Biochemist: A glutamate on a strand of the sulfur carrier protein ThiS, from Actinomycetota, sits against the backbone at the start of a helix in an 87-residue minibinder.

The target reads: MPSRRLAGVQVTVNGRASELPDGTDLPALLASLGLRAGSVVVEHNGSALLRSELAGVVLRDGDRLELVRAVAGG

The starting binder reads: QSRRARRERARERLRARVRRLRRRAAAAGAPRLYRRLARLLRMSDDRFDRIVEEAAEEMGIDVDEAYELIEDSPEFRSLMARMLAKL

This is the structural model for those sequences.
Amino acid sequence: MPSRRLAGVQVTVNGRASELPDGTDLPALLASLGLRAGSVVVEHNGSALLRSELAGVVLRDGDRLELVRAVAGG
Amino acid sequence: QSRRARRERARERLRARVRRLRRRAAAAGAPRLYRRLARLLRMSDDRFDRIVEEAAEEMGIDVDEAYELIEDSPEFRSLMARMLAKL
């Protein structure tokens, strides 16, 4: 069970690679990055996602995401 | 206090929010979002208003309400997502 890069999926977030367990959904990814789902604008593979659509996204190998906070920085 | 003058000021406030979001997109390394936001900012006032109106209708809110959404609200993020999806 070697996991040099984990047996899950590789995605790109804002141009940087991330390895995620299989079955990770977008809300889980956002939580792992310390981001609230209601505070980010998301583009997934060329599509801007509505907030209501975030929960339905299960990440797949090769997915590309752009995440931008809409809130002023703290 | 004309409705037209209020709408023009509200549009400029919304454009300012879009410019701030565009700057965040650049800082975050999000060039696809950056280009879409830049396109919104290049639009004529009429086309921009039409896109806001369509997005507000999809959200079930008044157009005037849409122009006044604060940056930190879930509704603002929904408005932006819907507007960006139209590009």

What surrounds that glutamate?

Structural biologist: Target Glu66 lies near a nonpolar patch formed by Val41 and Val68, flanked by loops bearing Leu50 and Ala70. The binder covers this site with its first, second and fifth helices. Every structure and binding outcome here comes from computation rather than experiment. Each variant is compared with the template, the best design so far.

Biochemist: What does the swap Ala30Leu do?

Structural biologist: Binder Ala30, in the loop after the first helix, rests against target Glu66. Leucine is predicted to be very harmful. No reliable bound arrangement emerges, possibly because the larger side chain cannot fit so close to the strand.

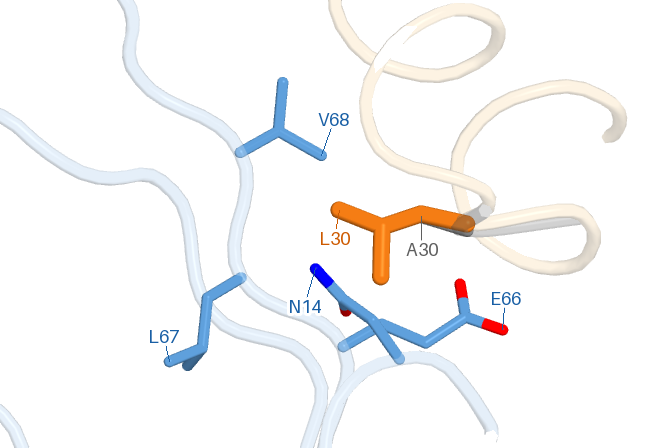
Ala30Leu is overlaid on the template's pose, with the old side chain gray, the new one orange, and target Asn14, Glu66, Leu67 and Val68 blue. Each close-up shows one of several predicted models, with close polar atoms joined by dashes; the text counts only contacts that most of the models share.

Biochemist: How about reversing a charge with Arg32Glu?

Structural biologist: Binder Arg32, on the second helix, lies against target Glu43 and Glu66, near the like-charged Arg64, and its backbone hydrogen-bonds to Glu66. The reversal is predicted to be severely harmful, leaving the binder's placement uncertain. Repulsion from the glutamates probably outweighs any attraction to Arg64.

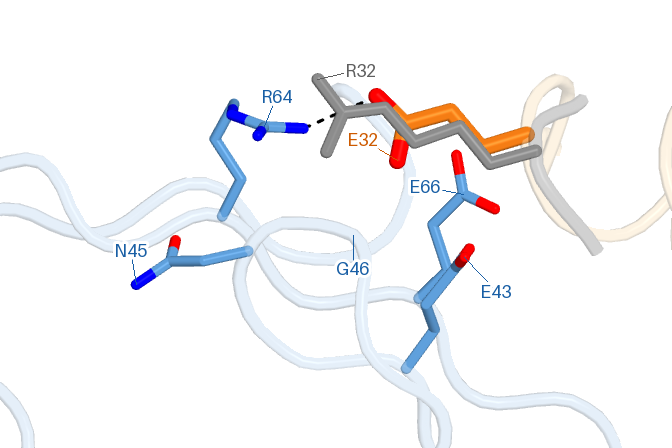
Arg32Glu is shown with target Glu43, Arg64 and Glu66.

Biochemist: And Ala30Asn?

Structural biologist: This puts a polar amide where alanine meets target Glu66. It is predicted to be very harmful, with no dependable docking. Since both polar and nonpolar replacements fare badly, size looks like the constraint.

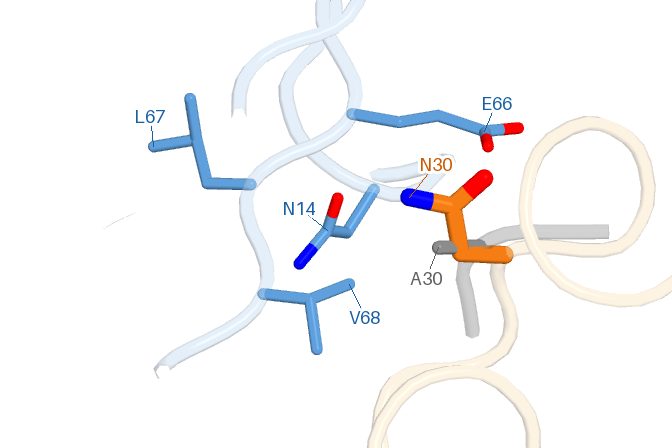
Ala30Asn is overlaid on the template's pose beside target Asn14, Glu66 and Val68.

Biochemist: What happens with Ala81Gly?

Structural biologist: Binder Ala81, on the fifth helix, contacts target Leu50. Removing its methyl group is predicted to be helpful, and this variant becomes the template. Gly81 only grazes Leu50, while binder Leu84 now meets target Val41. Glycine usually costs helix stability, but here the extra room may let the helix settle better.

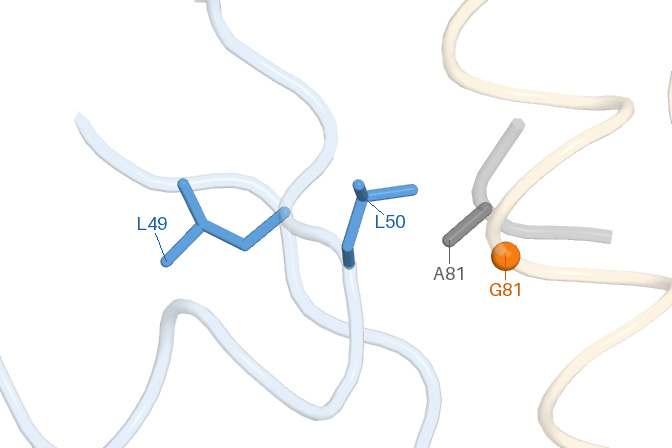
Ala81Gly appears beside target Leu49 and Leu50.

Biochemist: What about Gly29Glu?

Structural biologist: Binder Gly29, in the loop, just brushes target Asn14, Gly15 and Glu66. Glutamate there is predicted to be highly harmful. The complex is too uncertain to read, though the turn may need backbone angles that glycine adopts most easily.

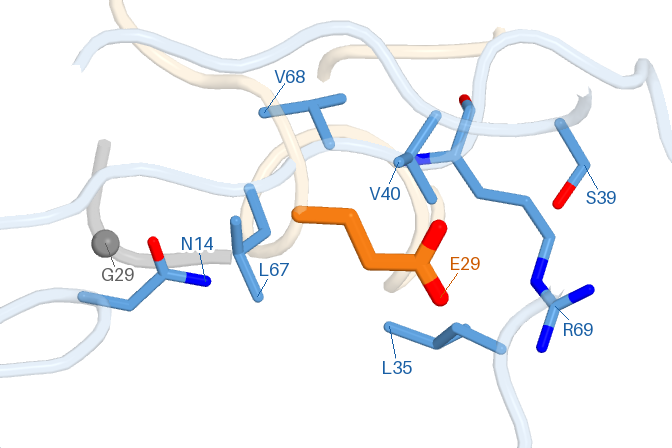
Gly29Glu is overlaid on the template's pose, with target Asn14, Leu67 and Val68 among the residues drawn.

Biochemist: And the uncharged counterpart, Gly29Gln?

Structural biologist: It replaces the same light contacts and is predicted to be very harmful too, again without a trustworthy placement. Charge alone therefore seems an unlikely explanation, which points toward glycine's smallness or flexibility.

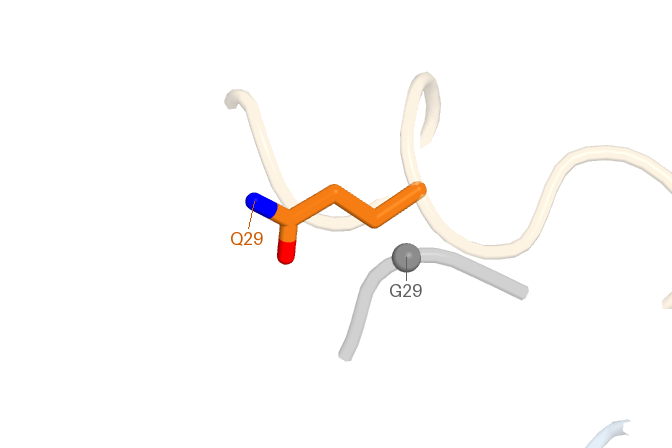
Gly29Gln is shown with no target residue close enough to draw.

Biochemist: How does Arg82Met fare?

Structural biologist: Binder Arg82 leans on target Leu50 from the fifth helix. The swap is predicted to be strongly harmful. Methionine still reaches Leu50, but binder Arg77 loses target Ala70 and binder Leu84 loses target Val41. The helix may shift, for reasons the local contact doesn't reveal.

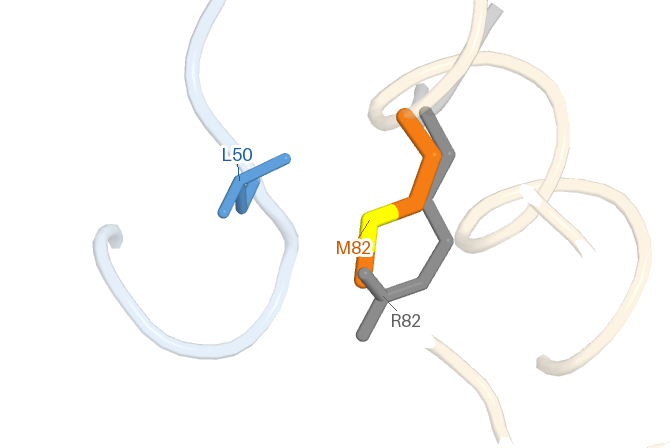
Arg82Met is shown next to target Leu50.

Biochemist: What does Arg36Ile change?

Structural biologist: From the second helix, binder Arg36 forms a salt bridge with target Glu43, hydrogen-bonds to the Gly46 backbone and touches Ala48. Isoleucine is predicted to be severely harmful. No convincing complex forms, plausibly because a short hydrocarbon offers neither the charge nor the hydrogen-bond donors.

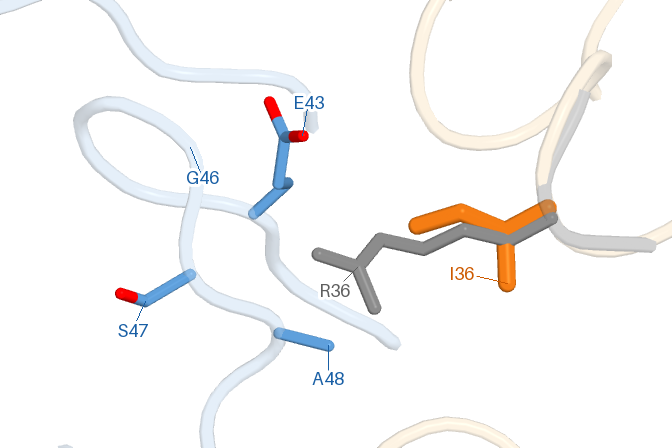
Arg36Ile is overlaid on the template's pose near target Glu43, Gly46 and Ala48.

Biochemist: And Pro31Gly?

Structural biologist: Binder Pro31 begins the second helix and scarcely meets target Glu66. This swap is predicted to be very harmful. The Gly31 backbone gains a hydrogen bond to Glu66, and binder Arg77 gains one to the target Ala37 backbone. However, binder Arg36 and Leu84 lose their packing against target Ala48 and Val41, respectively. Proline's rigidity may matter more than the added bonds.

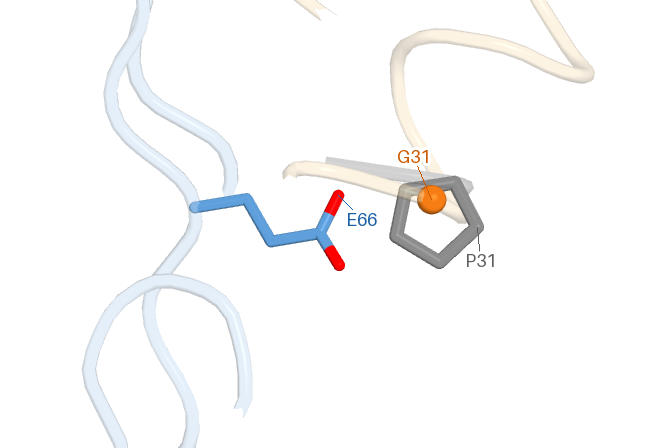
Pro31Gly appears with target Glu66.

Biochemist: What comes of Arg77Asp?

Structural biologist: Binder Arg77, on the fifth helix, lies against target Gly38 and Ala70. Aspartate is predicted to be highly harmful. It keeps only Gly38, and the binder's packing at target Ala48 and Val41 also goes. A short, charged side chain may be costly to shield from water here.

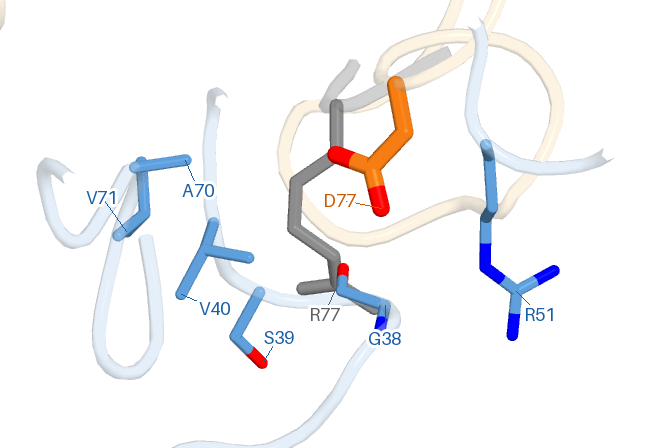
Arg77Asp is shown with target Gly38, Ser39, Val40 and Ala70.

Biochemist: How about Ala28His?

Structural biologist: Binder Ala28, ending the first helix, hydrogen-bonds through its backbone to target Asn14. The swap is predicted to be very harmful. Histidine keeps that bond and adds contact with target Val68, so the contacts don't explain the result.

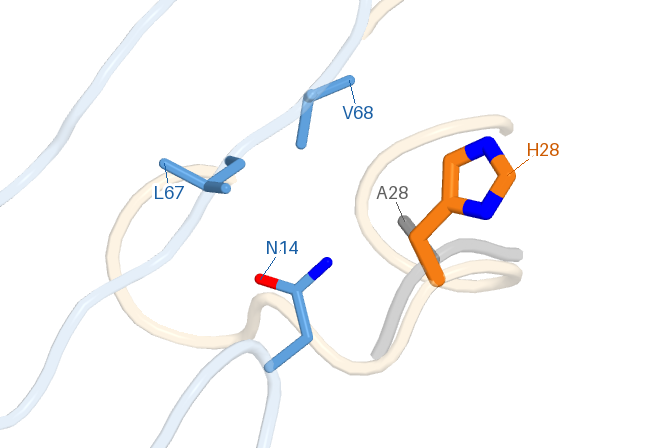
Ala28His appears beside target Asn14, Leu67 and Val68.

Biochemist: What does Arg24Lys do?

Structural biologist: Binder Arg24, on the first helix, hydrogen-bonds to the target backbone at Arg69 and Val71. Lysine is predicted to be strongly harmful. Only the Val71 bond survives, and binder Leu84 leaves target Val41. Positive charge seems insufficient without arginine's broad guanidinium group, which can span neighboring backbone carbonyls.

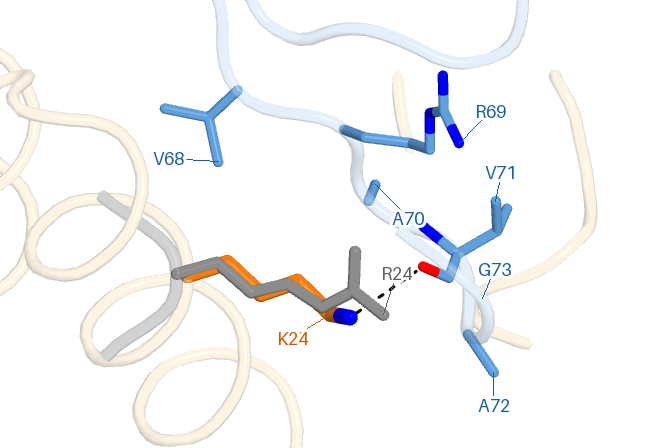
Arg24Lys is shown along target Arg69, Ala70 and Val71.

Biochemist: And Arg77Val?

Structural biologist: The template's arginine touches target Gly38 and Ala70. Valine is predicted to be helpful, so it joins Gly81 in the template. It sits against target Gly38 and Ser39, although binder Arg24 loses its bond to target Arg69. A compact, uncharged group probably suits this loop better than either arginine or aspartate.

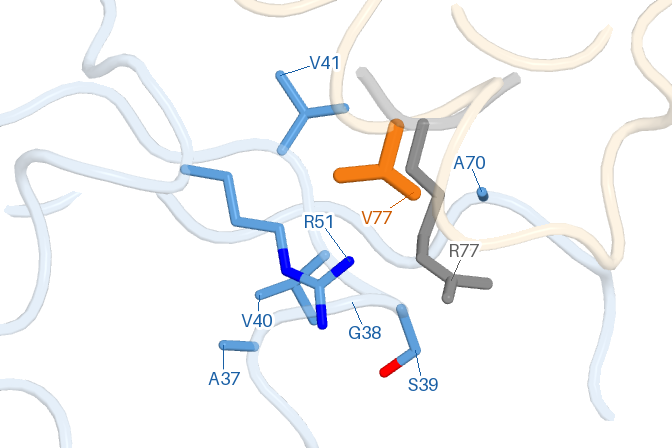
Arg77Val appears with target Gly38, Ser39, Val40 and Ala70.

Biochemist: What about Leu84Ile?

Structural biologist: In this template, Leu84 on the fifth helix only skims target Val41 and Ala48. The swap is predicted to be harmless, with no real gain, so leucine stays. Isoleucine rests against Ala48, and binder Val77 reaches target Val40. These similar nonpolar shapes appear interchangeable here.

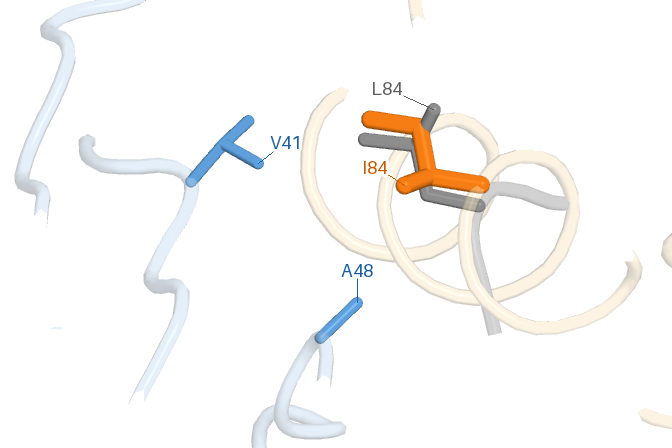
Leu84Ile is shown with target Val41 and Ala48.

Biochemist: How does Arg24Val fare?

Structural biologist: Binder Arg24 now hydrogen-bonds to the target Ala70 backbone and lies along Ala70, Val71 and Ala72. Valine is predicted to be harmful. It contacts target Val68 instead, which apparently cannot make up for arginine's reach and hydrogen bonding.

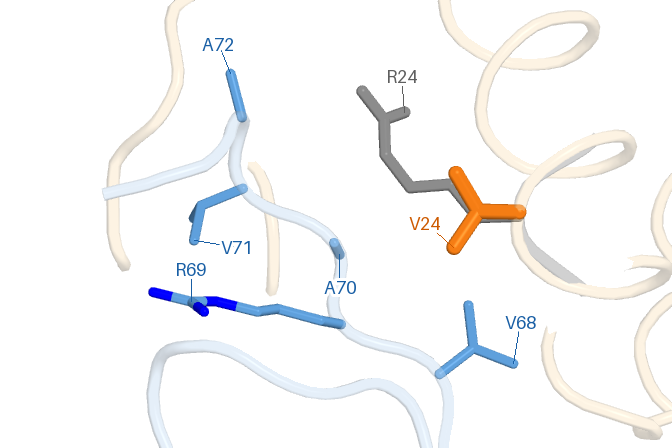
Arg24Val appears beside target Val68, Ala70, Val71 and Ala72.

Biochemist: And Arg82Trp?

Structural biologist: This replaces the binder arginine resting on target Leu50. Tryptophan is predicted to be harmless, leaving things about level, and arginine stays. The ring keeps the Leu50 contact. Perhaps the flat groups of arginine and tryptophan serve in a way methionine cannot, but all three touch Leu50, so that is tentative.

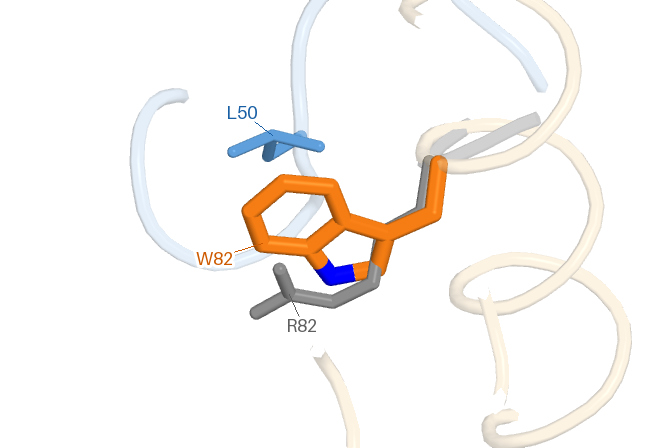
Arg82Trp is shown against target Leu50.

Biochemist: What happens with Arg32Pro?

Structural biologist: Binder Arg32 still contacts target Glu43 and Glu66, with its backbone bonded to the latter. Proline is predicted to be severely harmful, and the binder finds no reliable position. Proline lacks both a backbone amide hydrogen and a positive charge, and either loss could matter.

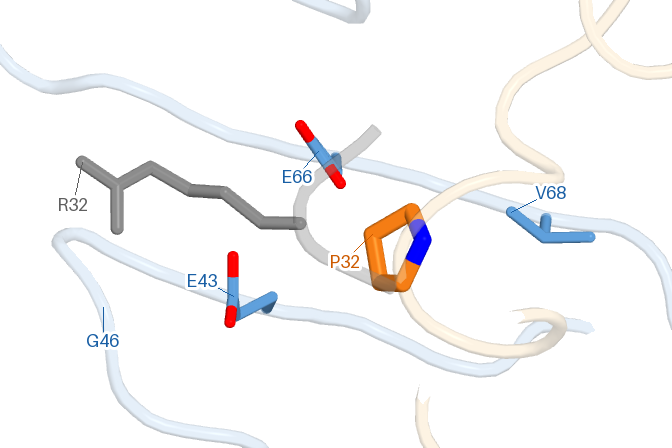
Arg32Pro is overlaid on the template's pose near target Glu43, Gly46, Glu66 and Val68.

Biochemist: Which design ranks highest overall?

Structural biologist: The one carrying Ala81Gly and Arg77Val, which is predicted to be far better than the start and has a confidently modelled interface.

Its sequence is: QSRRARRERARERLRARVRRLRRRAAAAGAPRLYRRLARLLRMSDDRFDRIVEEAAEEMGIDVDEAYELIEDSPEFVSLMGRMLAKL

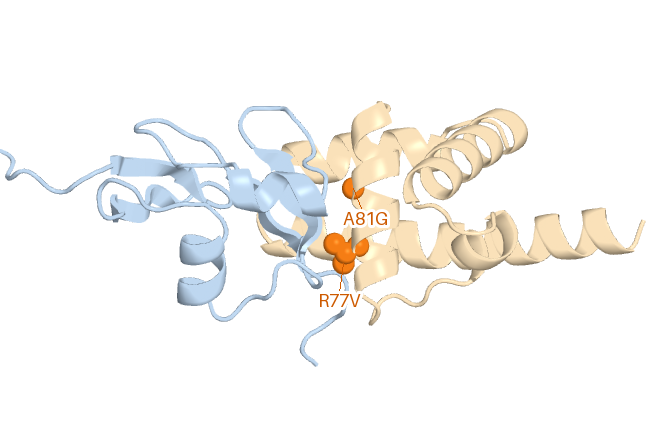
The final complex shows the target in pale blue and the binder in pale orange, with orange spheres marking Arg77Val and Ala81Gly.

Biochemist: So what does this target want from a binder?

Structural biologist: The predictions favor a compact turn of binder Ala28, Gly29, Ala30 and Pro31, leading into backbone hydrogen bonds from Arg32 and Leu33 to target Glu66. Binder Leu21, Ala25 and Leu33 cover target Val68 with nonpolar side chains, though no variant tests them.

Arginine is favored at binder position 24, reaching the target backbone around Ala70, at 32, beside the target's glutamates, and at 36, bonding to the target Gly46 backbone. On the fifth helix, the predictions prefer a compact nonpolar residue at 77 and glycine at 81, while accepting arginine or tryptophan at 82 and leucine or isoleucine at 84.

They argue against added bulk at binder positions 28 to 30, glycine at 31, proline at 32, acids at 32 or 77, and methionine at 82. An extra contact alone is a poor guide, since several variants gain one without any predicted benefit.